# Fitting an antibody to a NIPSNAP surface

This site on a bacterial NIPSNAP domain-containing protein poses a mixed chemical problem. Its helices present aromatic and aliphatic side chains interspersed with charges, while nearby loops expose polar backbone. A binder has to cover the oily parts without stranding polar groups away from water.

Target: MDVQFGKLGAALEIIKEWGAEKKKSSGFAKSTGGVVYTGYIGVSAAHIVDEYVFNSLDEFEKALADMAQPQFKPFAERMAQVIIPGTQKWQIFKIIG

Starting antibody Fv: VH: EVKLLESGPGLVQPSQTLSLTCTVSGFSLLLSIVSWVRQPPGKGLEWIAAIQLMGIKNYNSALKSRLSINRDTSKSQVFLKMNSLQTEDTAIYFCTRESLRGEIEYWGPGTMVTVSS VL: DIQMTQSPPSLSASLGDKVTITCQASQDIGNELAWYQQKPGKAPRQLIRYDSSRALGTPSRFSGSGSGRDFSFSISNVASEDIASYYCLQDKSLKTFGAGTKLEIK

The predicted pose of the binder on its target:
């Protein structure tokens, strides 16, 4: 996802708070989670990656279902104020070795 | 097999609210991005809304004030609501599935919506 | 918002011709462009993704190129089954289709 000009700090703070709530009250507690990257060389510094590792796709699906709970709704709304709309992309990888 | 099927009212009057349902099968709605694309008769394609993982919602900027997208993952359904209909909203409405990288990979057959007095 | 300017709006070709359709983005979109084919009365189908990669089942006579703001789509050896409308789609921020190009065979 790409951050609006001047909004990187705000976006990272929201991700930190959202990640803490995910670990506290959802299936994300089962993840090795919350590694956050920004661009450094060859990638824009306004580009953010939020990475989680789950033991199975089923555990990830259950964690996603928990995001419908009311305590998570404000975070998505706050992120929408600092992200360039439609720049959120998703990738799922299988760890082999 | 991935399937998407639109259902809607067919004919509606100006100023009314459009409600469309997309019923999906063959994939998990929790791990999927579902979107709506419309096409006025004889005209081009217009992407209008998507609902993503985490329930993140995206809207066409010009239509955003009139649109609402929601889903019920337990029923495998996605809902589109459009307020304050005008005759220019007459179109075929397609339900689509996007890849996680945002490519439109699967299309429903579309449902025709006519806005007329 | 990213606008897509697609041209030409229509195109008439003979069987065996090579045709080229262009799209220009209002800002840099990298390679985040796809090309769609819509045959009359049917839902669209993706032919090209990431500006130049063929989608599964796309014949090799369809090709895409470009980057940044300027993109081209070509059909070599045009056949009667290629009668369709063609659309570019940017996916950098939200989604915007080009206005479309209607291909007819003389």
């Amino acid at each position: 996802m790409d951050v609006q000009f001047g909004k990187l700090g705000a976006a990272l703070e929201i991700i930190k708070e959202w990640g803490a709530e995910k670990k506290k009250s959802s299936g994300f507690a089962k993840s090795t989670g919350g590694v956050v990257y920004t661009g450094y060389i060859g990638v824009s510094a306004a580009h953010i990656v939020d990475e989680y590792v789950f033991n199975s796709l089923d555990e990830f699906e259950k964690a996603l279902a928990d995001m419908a709970q009311p305590q998570f709704k404000p975070f998505a709304e706050r992120m929408a104020q600092v992200i360039i709309p439609g720049t959120q992309k998703w990738q799922i990888f299988k760890i082999i070795g | 097999e991935v399937k998407l099927l639109e259902s809607g009212p067919g004919l509606v009057q100006p100023s009314q609210t459009l409600s469309l349902t997309c019923t999906v099968s063959g994939f998990s709605l929790l791990l999927s991005i579902v979107s709506w694309v419309r096409q006025p008769p004889g005209k081009g394609l217009e992407w209008i809304a998507a609902i993503q993982l985490m329930g993140i919602k995206n809207y066409n900027s010009a239509l955003k004030s009139r649109l609402s997208i929601n889903r019920d993952t337990s029923k495998s359904q996605v809902f589109l609501k459009m307020n304050s209909l005008q005759t220019e909203d007459t179109a075929i409405y397609f339900c689509t599935r996007e890849s996680l990288r945002g490519e439109i990979e699967y299309w429903g057959p579309g449902t025709m919506v006519t806005v007329s007095s | 918002d990213i606008q897509m300017t697609q041209s030409p709006p229509s195109l008439s070709a003979s069987l065996g011709d090579k045709v080229t359709i262009t799209c220009q983005a209002s800002q840099d979109i990298g390679n985040e462009l796809a090309w769609y084919q819509q045959k009359p009365g049917k839902a669209p189908r993706q032919l090209i993704r990431y500006d130049s990669s063929r989608a599964l089942g796309t014949p090799s006579r369809f090709s895409g190129s470009g980057s940044g703001r300027d993109f081209s789509f070509s059909i070599s050896n045009v056949a009667s089954e290629d009668i369709a409308s063609y659309y570019c789609l940017q996916d950098k921020s939200l989604k915007t289709f080009g206005a479309g190009t209607k291909l007819e065979i003389k």

Antibody residues are labelled HC (heavy chain) or LC (light chain) and numbered sequentially along each chain; unlabelled residues belong to the target. All structures and binding changes here are computed, with nothing measured in the lab. Each variant is built on and compared with the reference, the best design so far.

## 1. What does HC L53F + HC L100I do?

Result: A large predicted loss. In the reference, HC L53 in CDR-H2 rests against L64 and W90, while HC L100 in CDR-H3 contacts W90 and I92 and forms a backbone hydrogen bond with W90. Shape may matter here, since both replacements are still hydrophobic, but the variant yields no reliable bound structure to inspect.

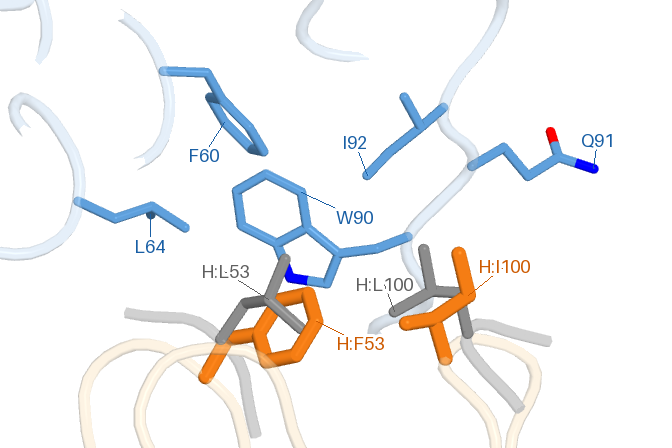
HC L53F and HC L100I near target L64, W90 and I92, with old side chains gray, new ones orange and target residues blue. These views use one predicted model apiece and draw its polar contacts as dashes; the description keeps to bonds found in a majority of the models.

## 2. How does LC D91G + LC L94F fare?

Result: It is predicted to bind worse. In CDR-L3, LC G91 keeps the backbone hydrogen bond to K89 but cannot form the salt bridge. LC F94 still lies against P85 and G86, though its backbone bond shifts from P85 to G86. New salt bridges, LC E32 to K89 and LC K92 to D2, apparently fail to compensate.

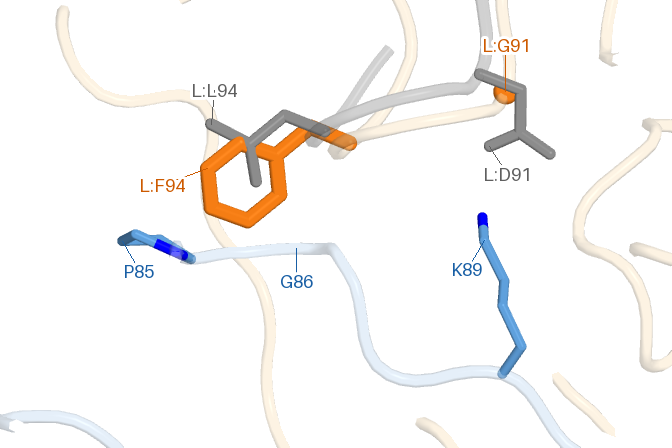
LC D91G and LC L94F beside target P85, G86 and K89.

## 3. What about HC L53P + HC M54F?

Result: The modelled interaction is about unchanged. Proline keeps W90 but loses L64. HC F54 retains methionine's contacts with W18, L64, M67 and W90 and adds K22 and F28, so the wider ring may offset what proline gives up. The reference stays.

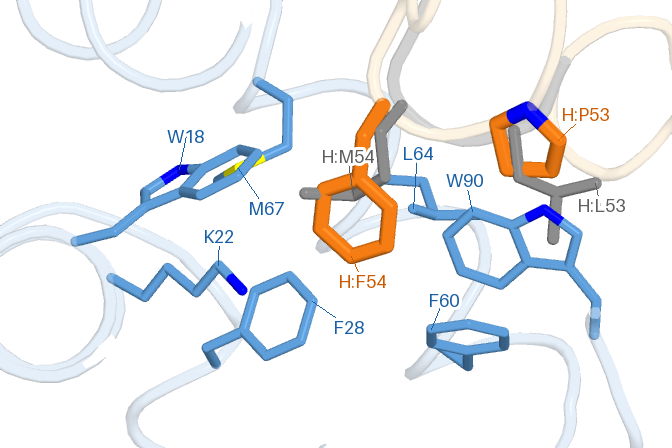
HC L53P and HC M54F among target W18, K22, F28, L64 and W90.

## 4. What follows from HC L53D + LC S93Y?

Result: The pair is computed to be strongly unfavorable. Aspartate puts a charge where leucine met L64 and W90, and bulky tyrosine replaces a serine that hydrogen-bonded to the P85 backbone. Either could be costly, and no dependable binding arrangement emerges to distinguish them.

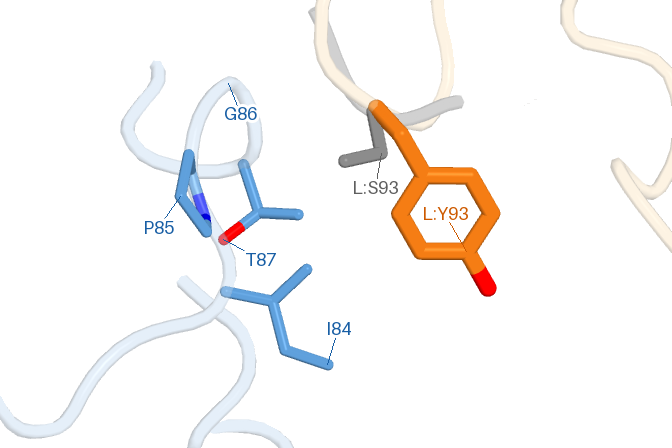
LC S93Y near target P85, G86 and T87.

## 5. Where does HC M54E + LC S93A lead?

Result: The modelled interaction gets stronger, and this becomes the reference. HC E54 gives up L64 and M67, keeps W18 and W90, and forms a salt bridge with K22. LC A93 loses serine's hydrogen bond and only grazes the loop, while HC I56 picks up A76 and M79. The charge pair is a plausible contributor, though the substitutions arrive together.

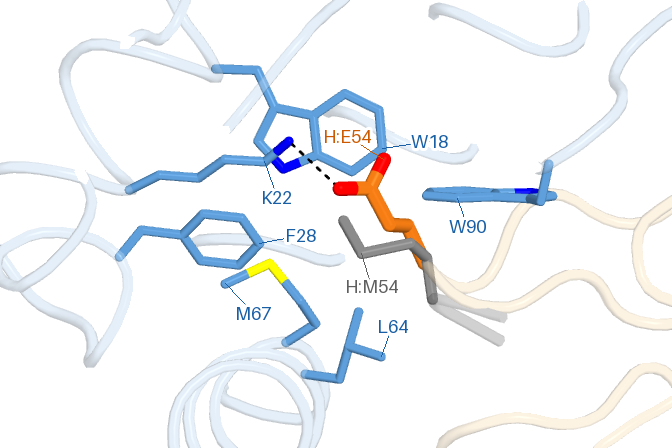
HC M54E near target W18, K22 and W90.

## 6. How does HC I56F + LC K92R compare?

Result: A predicted gain, and both are carried forward. HC F56 keeps W18, A76 and M79, trading A80 and I83 for Q88 and W90. LC K92 only brushed G86 and T87, whereas arginine forms a salt bridge with D2. The broad ring, the charge pair or both could be responsible.

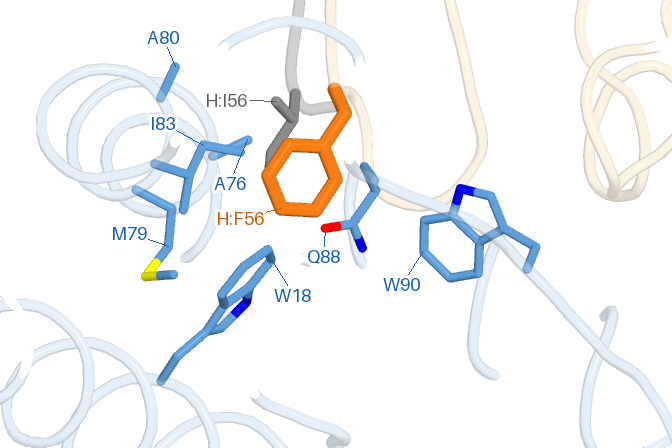
HC I56F among target W18, A76, M79, Q88 and W90.

## 7. What happens with HC Q52V + HC L53Y?

Result: The modelled interaction gets weaker. Valine's side chain cannot make the hydrogen bond that HC Q52 formed with W90. Tyrosine touches only W90, where leucine also reached F60 and L64. Both losses probably count, despite a new hydrogen bond from HC N58 to Q88.

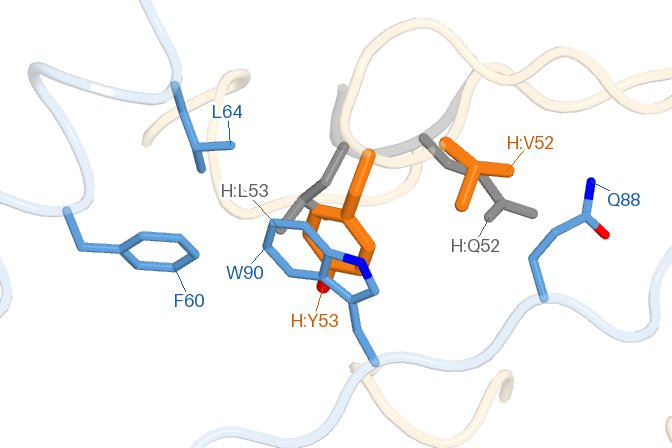
HC Q52V and HC L53Y near target F60, L64 and W90.

## 8. What does HC Q52D + HC E54M change?

Result: Predicted binding stays about level, so neither is adopted. HC D52 preserves the hydrogen bond to W90. Methionine recovers L64 and M67 but surrenders the K22 salt bridge, and HC S28 loses a hydrogen bond to E61. Opposing effects may be cancelling.

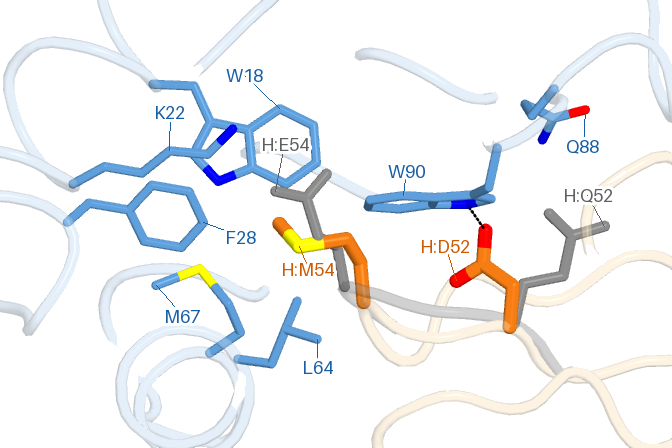
HC Q52D and HC E54M near target K22, L64, M67 and W90.

## 9. And HC Q52D alone?

Result: This variant is predicted to bind better and becomes the reference. The shorter aspartate both hydrogen-bonds to W90 and nestles against it. HC F56 exchanges W18 and W90 for A80 and I83, and the salt bridge from LC D91 to K89 disappears, suggesting it is dispensable. Comparison with variant 8 also favors glutamate over methionine at HC 54, at least alongside HC D52.

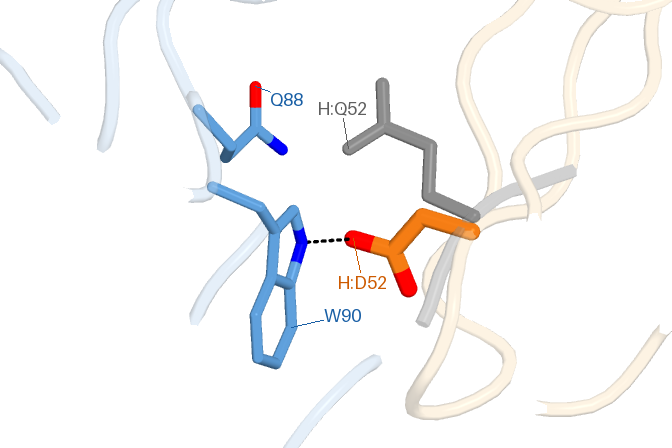
HC Q52D beside target Q88 and W90.

## 10. How does HC L53M + LC L94M perform?

Result: A predicted loss. HC M53 keeps L64 and W90 and adds F60. LC M94 holds the backbone bond to P85 but loses leucine's close fit against P85 and G86. That loss may matter, as may the cost of ordering two flexible methionines.

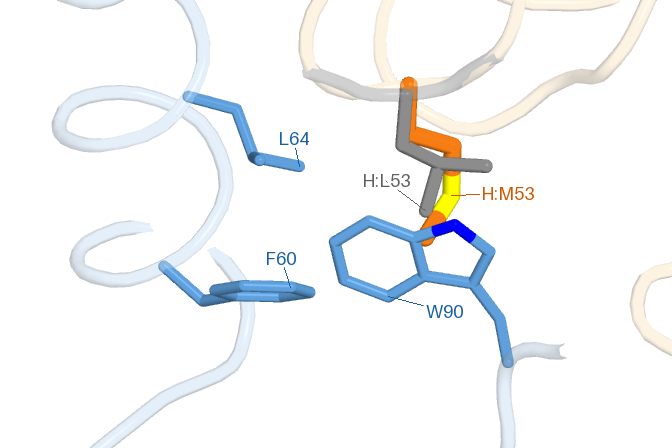
HC L53M near target F60, L64 and W90.

## 11. What comes of HC F56Y + HC G102F?

Result: It is predicted to bind far worse. Tyrosine keeps A80, I83 and Q88 but loses A76. HC G102 only skimmed K89, and phenylalanine finds no lasting partner. HC L100 also loses its backbone bond to W90. Replacing glycine may distort CDR-H3, or the added hydroxyl may suit its nonpolar surroundings poorly.

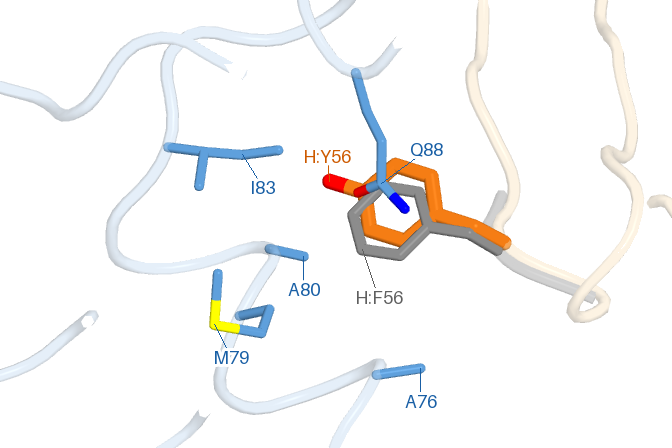
HC F56Y among target A76, A80, I83 and Q88.

## 12. What is the effect of HC G55Y + HC K57E?

Result: The pair is computed to be favorable and enters the reference. Neither original residue made steady contact with the target. Now HC Y55 lies on M67 and A68, and HC E57 forms a salt bridge with K73, a residue that a lysine would tend to repel. Either addition could explain the gain, which comes even as HC E54 loses W18.

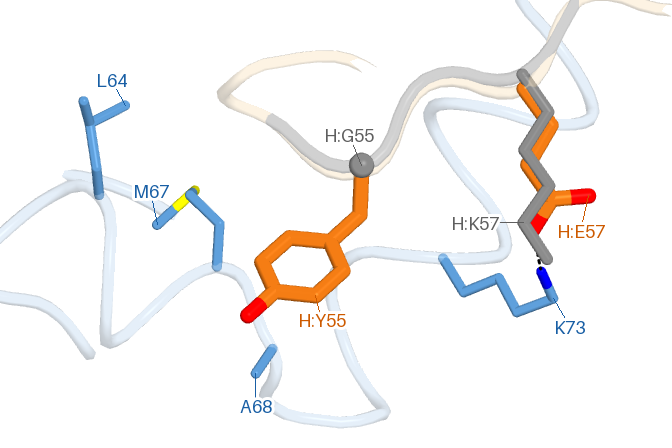
HC G55Y and HC K57E near target M67, A68 and K73.

## 13. Where does HC Y55V + LC R92Y land?

Result: There is little predicted difference, and the reference stands. Valine still covers M67 and A68, suggesting that a ring is optional there. LC Y92 replaces the D2 salt bridge with a hydrogen bond, leans on D2 and T87, and bonds to K89 through its backbone, apparently an even trade.

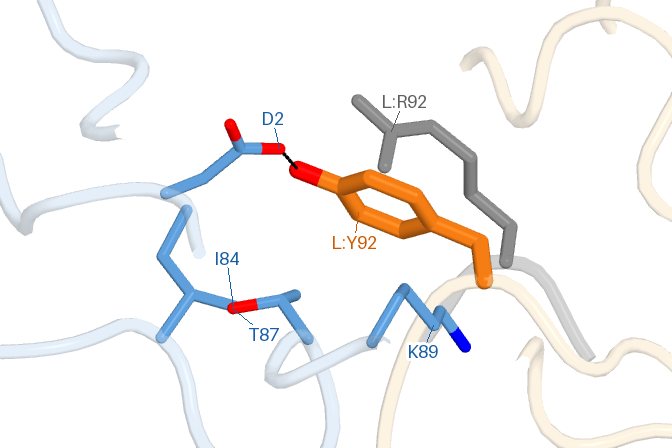
LC R92Y beside target D2, T87 and K89.

## 14. What does HC I33S + LC L94F bring?

Result: The modelled interaction gets much weaker. HC I33 in CDR-H1 only grazed W90, and serine makes no steady contact. LC F94 again moves its backbone bond from P85 to G86, while HC N58 loses its own bond to G86 and HC F56 loses I83. Both variants with LC L94F lose ground, which casts suspicion on it, but the contacts do not fully explain so large a drop.

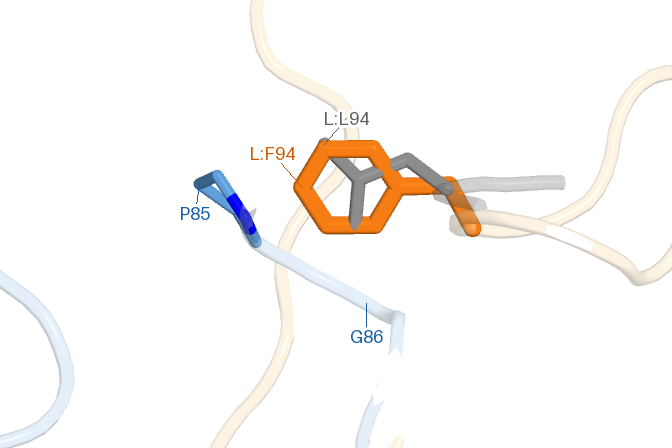
LC L94F beside target P85 and G86.

## 15. How does HC L30W + HC Y55K turn out?

Result: This combination is computed to be unfavorable. In CDR-H1, HC W30 keeps L64, leaves A65 and spreads over L57, F60 and E61. It seems to displace its neighbors: HC L31 loses L57 and F60, and HC S28 loses its bond to E61. HC K55 keeps A68 but drops M67, which may add to the cost.

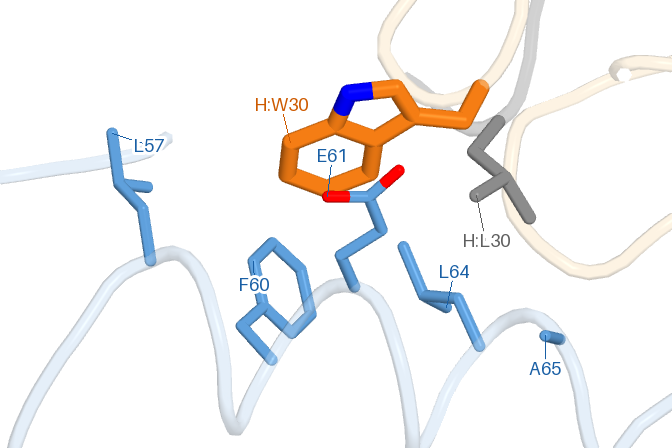
HC L30W among target L57, F60, E61, L64 and A65.

## The final design

Variant 12 is the best overall, combining HC Q52D + M54E + G55Y + I56F + K57E with LC K92R + S93A. It is predicted to bind far better than the start, with a confidently modelled interface.

Final sequence: VH: EVKLLESGPGLVQPSQTLSLTCTVSGFSLLLSIVSWVRQPPGKGLEWIAAIDLEYFENYNSALKSRLSINRDTSKSQVFLKMNSLQTEDTAIYFCTRESLRGEIEYWGPGTMVTVSS VL: DIQMTQSPPSLSASLGDKVTITCQASQDIGNELAWYQQKPGKAPRQLIRYDSSRALGTPSRFSGSGSGRDFSFSISNVASEDIASYYCLQDRALKTFGAGTKLEIK

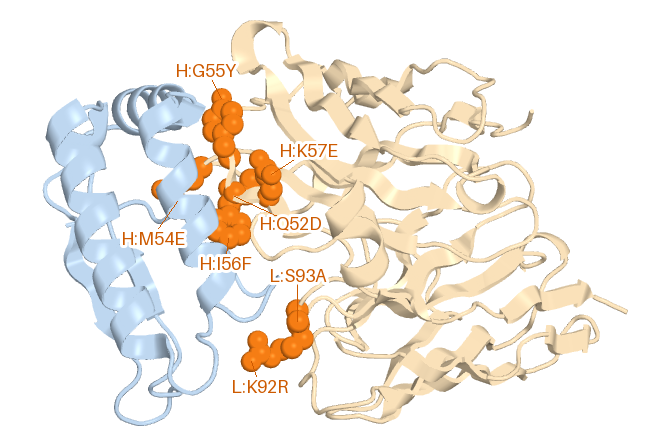
The final complex, with the target pale blue, the binder pale orange and side chains that differ from the start as orange spheres.

## What this target wants

The predictions favor a binder organized around W90, with aspartate at HC 52 for a hydrogen bond and leucines at HC 53 and HC 100 for nonpolar contact. Leucines at HC 30 and HC 31 cover the helix from L57 to A65. HC 55 suits tyrosine or valine against M67 and A68, and HC 56 suits phenylalanine against A76, M79, A80 and I83.

Around this core, the models favor complementary charges: glutamates at HC 54 and HC 57 for K22 and K73, and arginine at LC 92 for D2, where tyrosine also appears workable. Backbone hydrogen bonds from LC L94 to P85 and from HC L100 to W90 are worth preserving.

The predictions discourage aromatic or acidic residues at HC 53, removing the polar group at HC 52, replacing LC L94, and adding bulk at HC 30 or HC 102. These cautions all come from paired substitutions, so the blame on any single position remains an inference.